Engineer: The target is a DUF2384 domain-containing protein from an Actinomycetes bacterium: MVRKGQVVSARTAAAVSKAALRASEYLGLKQKEFAQIVGVSPTKVSHLWAADYQLNSSIKSERENSILFIRLFKSLDAVLSDKEAARVWLRGENTALGDSPFNLIQSIEGLVHVVNYLESQQRQMDQ

The starting nanobody, numbered sequentially, is: QVQLQESGGGLVQAGDSLRLSCTTSGSTSGIISMGWFRQAPGEEREFGASIVGRRTTNYADSVKGRFTISRDNAKNTVYLQMNSLKAEDTAVYYCAANRGIPLRNIRGYDYWGQGTQVTVSS

Modelled complex:
């Protein structure tokens, strides 16, 4: 079976990488924590900051995790509009989620769960 | 353990204003959501207002435009400014808090004060 992989434009890969890095810095994540969340090896993550590597759409897990992480940030920012509150929320215990959001997003299953939660809350906002 | 203490309730005339305060103490690390709920005699406790972070607020339709929730982080205190009070606003007002983002959902608030009575006479 021929591997289905289409070359994503360098412009699109750069945009995903840039958005994910901005979200990571906004949320106060260390490079190691970011790497775990998006599924990138520690070696690759240092190259992202040096602009020597871009999140590759042909590596499905990196792209999907990065897009979910960006969705997490956008929904969280829409709900809180408060950088310090976002950082506190991320690492605090959360009865509705059953664990801290930070612990949950260490796995793809937990990342999806937290994104669904935040997007649901965003839809309920009175703004 | 988080403790919430309301104050500022009392008896006022319709059309008057009143300001409620709620001070948090104890293990307050991570409390990002605060809200005010109210319960009239014989009624279910209902959402009034919430604040998430410093400035993101939500209001019940019945109080929108008349009530303002605000927060003073230096004092660990949230306020409810109640203007143009009506007899229908007579209730026990409860402060509530959470580490999540429950918004209007009463079951999403883990910590509660004892309540303060507000009575509005005509």
């Amino acid at each position: 079976m021929v591997r289905k992989g289409q070359v994503v434009s360098a412009r699109t890969a750069a945009a995903v990488s840039k958005a994910a890095l901005r979200a990571s810095e906004y949320l106060g994540l260390k490079q190691k924590e970011f790497a775990q969340i998006v599924g990138v090896s520690p070696t690759k993550v240092s190259h992202l900051w040096a602009a020597d590597y871009q999140l590759n759409s042909s590596i499905k897990s990196e792209r999907e995790n990065s897009i979910l992480f960006i969705r997490l940030f956008k929904s969280l920012d829409a709900v809180l509009s408060d950088k310090e509150a976002a950082r506190v929320w991320l690492r605090g215990e959360n009865t509705a989620l059953g664990d801290s959001p930070f612990n949950l997003i260490q796995s793809i299953e937990g990342l999806v769960h937290v994104v669904n939660y935040l997007e649901s809350q965003q839809r309920q906002m009175d703004q | 353990q988080v403790q919430l203490q309301e104050s500022g309730g009392g008896l006022v005339q319709a059309g008057d204003s009143l300001r409620l305060s709620c001070t948090t103490s104890g293990s307050t690390s991570g409390i990002i959501s605060m809200g005010w709920f109210r319960q009239a005699p014989g009624e279910e406790r209902e959402f009034g207002a919430s604040i998430v972070g410093r400035r993101t607020t939500n209001y019940a339709d019945s109080v929108k435009g008349r009530f303002t929730i605000s927060r003073d982080n230096a004092k660990n205190t949230v306020y409810l400014q109640m203007n143009s009070l009506k007899a229908e606003d007579t209730a026990v007002y409860y402060c509530a808090a959470n580490r999540g983002i429950p918004l209007r959902n009463i079951r999403g608030y883990d910590y509660w004060g004892q309540g303060t009575q507000v009575t509005v006479s005509s």

Analyst: All structures and binding effects here are model predictions, and experiments might show otherwise.

Engineer: What does the first step do, with binder mutations R54H in CDR2 and G100L and I101Q in CDR3?

Analyst: Predicted affinity decreases sharply, and no reliable binding mode remains. Binder I101 originally rests against target V79, L80 and W89, a hydrophobic patch that probably suits glutamine poorly, though no mutation is isolated.

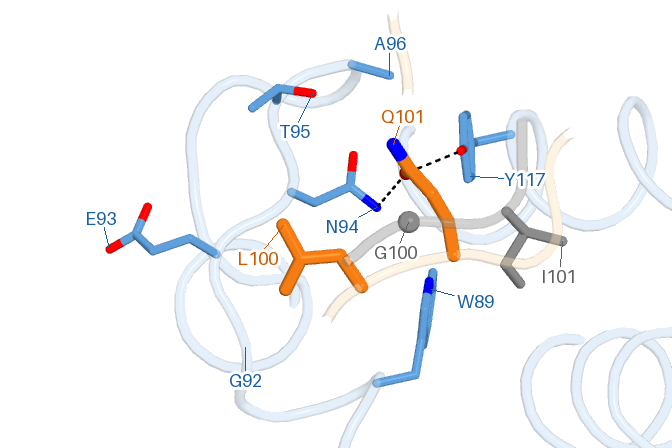
Binder I101Q and G100L near target W89, N94 and Y117, with old side chains gray, new ones orange and target residues blue. Each close-up shows one of several predicted models, with close polar atoms joined by dashes; the description keeps to bonds found in a majority of the models.

Engineer: What about R54N and T56E in CDR2, with G100R?

Analyst: This is expected to be a much weaker binder, with uncertain placement. Binder T56 originally hydrogen-bonds to the target's L80 backbone, and glutamate's side chain cannot donate such a bond. Arginine may also crowd the space around glycine.

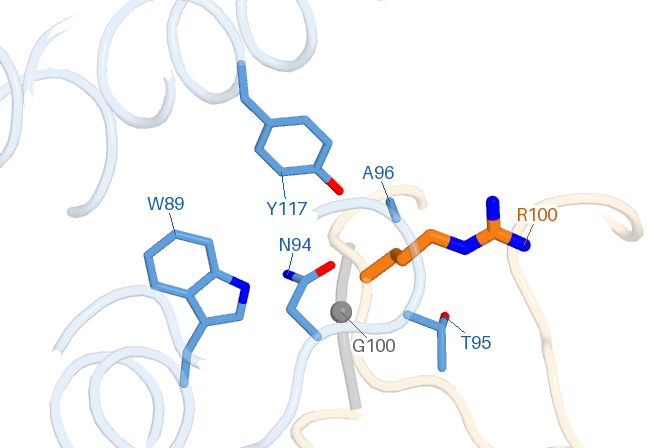
Binder G100R near target W89, N94 and Y117.

Engineer: And G100D with N105G, both in CDR3?

Analyst: They are predicted to destabilize the complex. Aspartate gains hydrogen bonds to target W89, N94 and Y117, which glycine only grazes. However, binder I101 loses its backbone bond to target Q121, and binder L103 leaves target Q121 and M125, perhaps outweighing that gain.

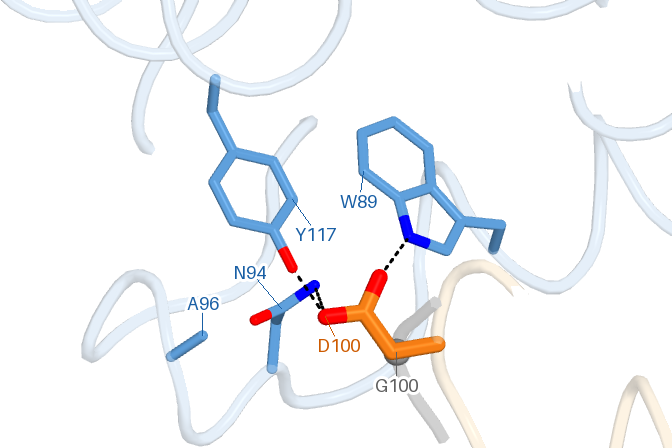
Binder G100D beside target W89, N94 and Y117.

Engineer: How does T56Q fare with R99T and P102L in CDR3?

Analyst: Predicted affinity decreases greatly, with no dependable structure to explain it. Binder R99 and P102 originally just brush the target, so replacing them might instead disturb the loop's shape.

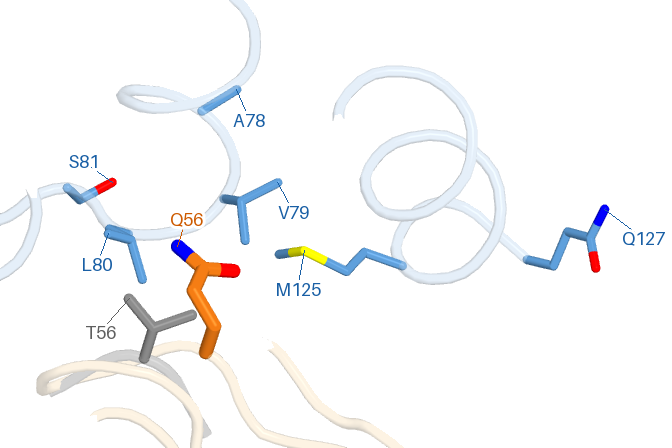
Binder T56Q near target V79, L80 and S81.

Engineer: What about N98S in CDR3 with G100D?

Analyst: Predicted affinity increases, making this the running best. Aspartate again hydrogen-bonds to target W89, N94 and Y117, whose donor groups plausibly suit a carboxylate. Binder I101 trades packing against target W89 for Q121, and binder D110 loses its bond to target T95. Position 98 makes no lasting contact, so any contribution is probably indirect.

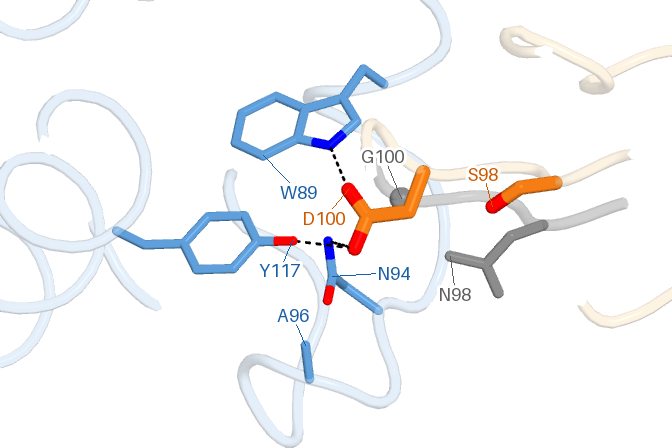
Binder G100D and N98S with target W89, N94 and Y117.

Engineer: From there, what do T56R, S98N and D100G do?

Analyst: They are predicted to destabilize the complex severely. Where threonine bonds to the target's V79 backbone, arginine also reaches A78, S81 and M125. That apparently cannot compensate for the reversions, which remove the aspartate's hydrogen bonds.

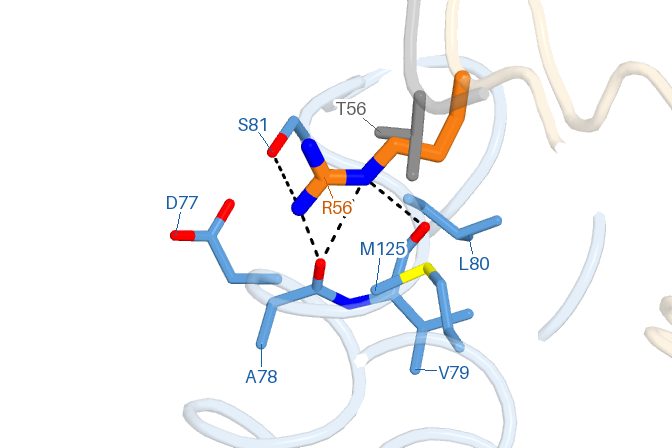
Binder T56R near target A78, V79, S81 and M125.

Engineer: And G30P in CDR1, G53Q in CDR2 and D100S?

Analyst: A far weaker binder is expected, with no trustworthy placement. Serine probably cannot reproduce aspartate's network, and both glycines, which skim the target, may leave little room for substitutes.

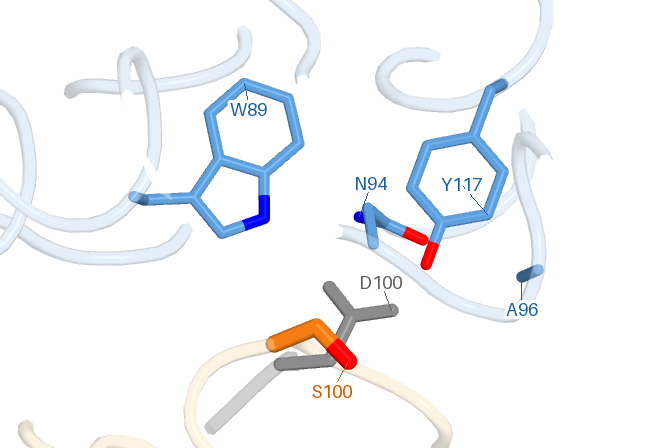
Binder D100S beside target W89, N94 and Y117.

Engineer: What happens with D100G and L103G in CDR3?

Analyst: Predicted affinity decreases steeply, and the binding mode becomes unclear. This removes both the aspartate and the leucine lying against target Q121, Q124 and M125, so their effects cannot be separated.

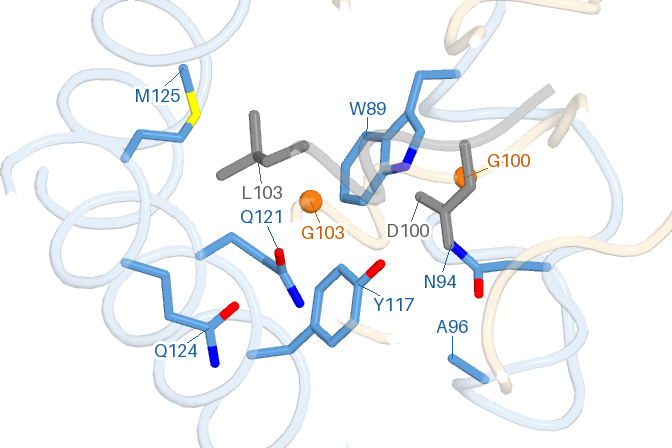
Binder D100G and L103G with target W89, Y117, Q121 and M125.

Engineer: How about T56I, I101Y and L103V?

Analyst: These are predicted to destabilize the complex greatly. Isoleucine lacks threonine's hydroxyl and loses the bond to target V79. Tyrosine covers the hydrophobic patch but loses the backbone bond to target Q121, perhaps because its bulk shifts the loop. Valine retains only target M125.

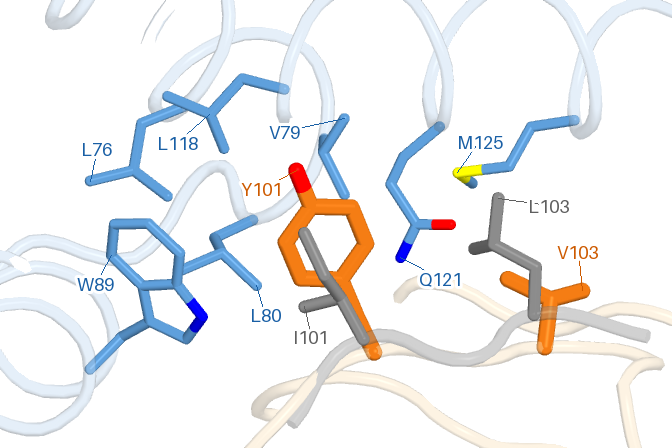
Binder I101Y and L103V near target V79, L80, Q121 and M125.

Engineer: And Y59K in CDR2 with D100V?

Analyst: Predicted affinity decreases drastically, leaving no credible arrangement. Binder Y59 has no persistent contact beforehand, so the likelier cause is valine, whose side chain cannot accept hydrogen bonds.

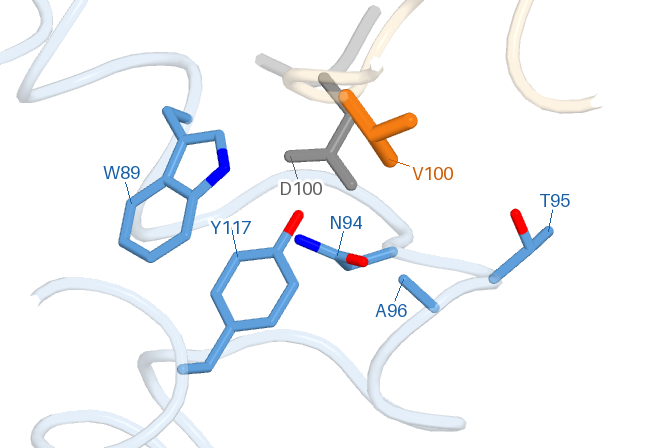
Binder D100V beside target W89, N94 and Y117.

Engineer: What do T56A and I101T give?

Analyst: The expected result is a much weaker binder. Alanine loses the bond to the target's V79 backbone. Threonine at 101 still meets target V79 and L80 and hydrogen-bonds to Q121, but stops packing against Y117 and Q121, suggesting too little hydrophobic surface.

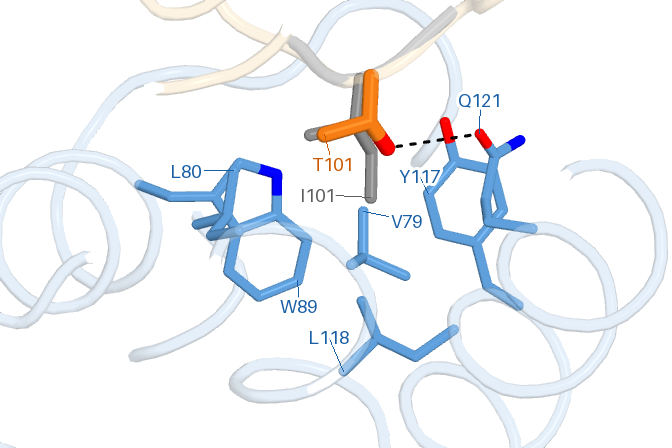
Binder I101T near target V79, L80, Y117 and Q121.

Engineer: What about G30S, L103G and N105G?

Analyst: This step is predicted to stabilize the complex and becomes the running best. Leucine's packing disappears, as does binder R54's backbone bond to target D82. Meanwhile, binder V52 moves from target L80 to M125, and binder I32 gains target L80 and A85. The binder may settle differently without leucine, but no mutation earns sole credit, and contacts at 30 and 105 are unchanged.

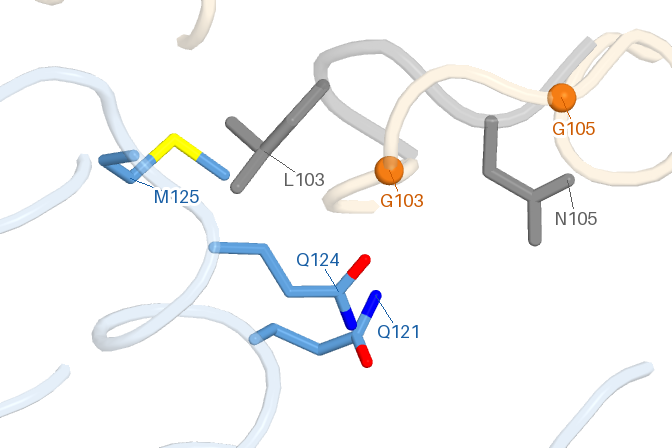
Binder L103G and N105G with target Q121, Q124 and M125.

Engineer: On that design, what about I32L in CDR1, R54L and G103S?

Analyst: Predicted affinity decreases sharply. Leucine at 32 keeps target A85, V88 and W89 but loses L80. Binder position 54 disengages, surrendering hydrogen bonds to the target's backbone at L80 and S81. Either loss may matter, while serine at 103 makes only glancing contact.

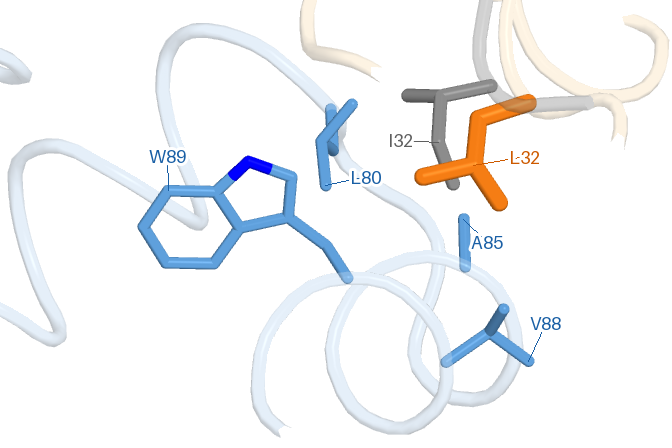
Binder I32L near target L80, A85, V88 and W89.

Engineer: And T57Y with N58H in CDR2?

Analyst: They are predicted to destabilize the complex strongly. Tyrosine finds no stable partner, and histidine bonds to the target's backbone at M125 instead of D126. Binder R54 loses its bond to target L80, and it and binder R55 stop resting against target S81, suggesting that CDR2 shifts.

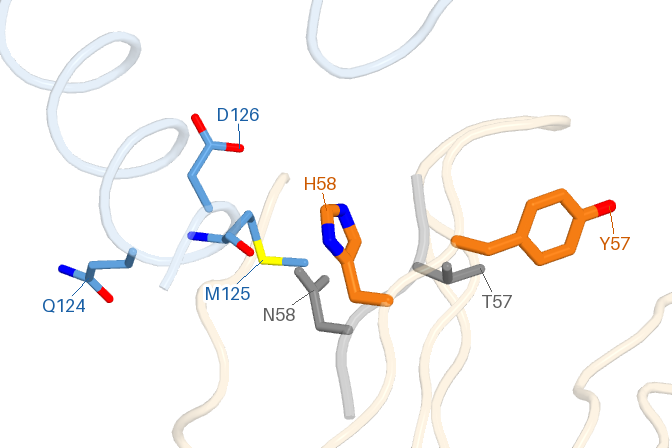
Binder N58H and T57Y with target Q124, M125 and D126.

Engineer: How do G53N and I101T fare?

Analyst: This is expected to be a far weaker binder, without a reliable orientation. Asparagine may crowd target L80, and threonine may again cover the hydrophobic patch poorly.

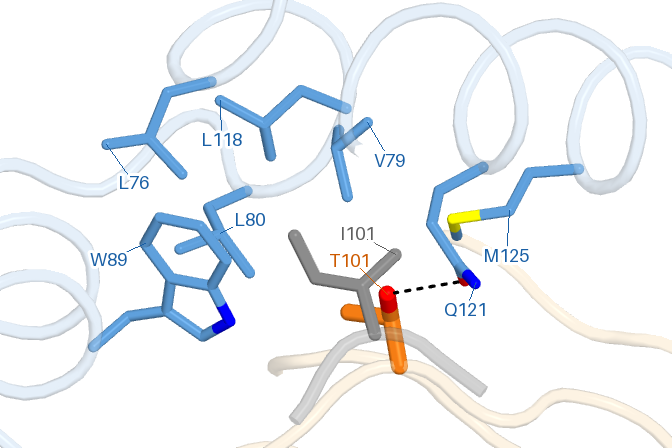
Binder I101T near target V79, L80, W89 and Q121.

Engineer: Which design is best overall?

Analyst: Predicted affinity increases greatly over the start with G30S, N98S, G100D, L103G and N105G, and this design's interface is modelled with confidence: QVQLQESGGGLVQAGDSLRLSCTTSGSTSSIISMGWFRQAPGEEREFGASIVGRRTTNYADSVKGRFTISRDNAKNTVYLQMNSLKAEDTAVYYCAASRDIPGRGIRGYDYWGQGTQVTVSS

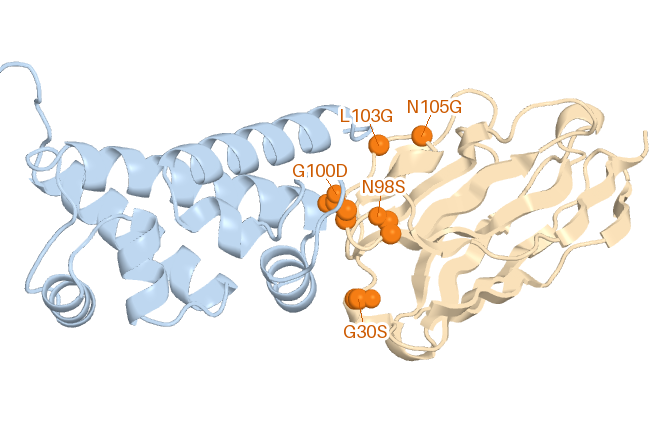
The final complex, with the target pale blue, the binder pale orange and side chains differing from the start as orange spheres.

Engineer: What does this target want from a binder?

Analyst: The predictions favor isoleucines at binder 32 and 101 against the hydrophobic surface around target L80 and W89, and aspartate at 100 bonding to target W89, N94 and Y117. They favor hydrogen bonds from binder R54, T56 and N58 to the target's backbone. Binder R99 and R104 add modelled salt bridges to target E93 and D126, respectively.

Although mutations always come in groups, the predictions argue against polar or aromatic replacements at binder 101, giving up D100 or T56, enlarging G53, and disturbing CDR2's hold on the target's backbone.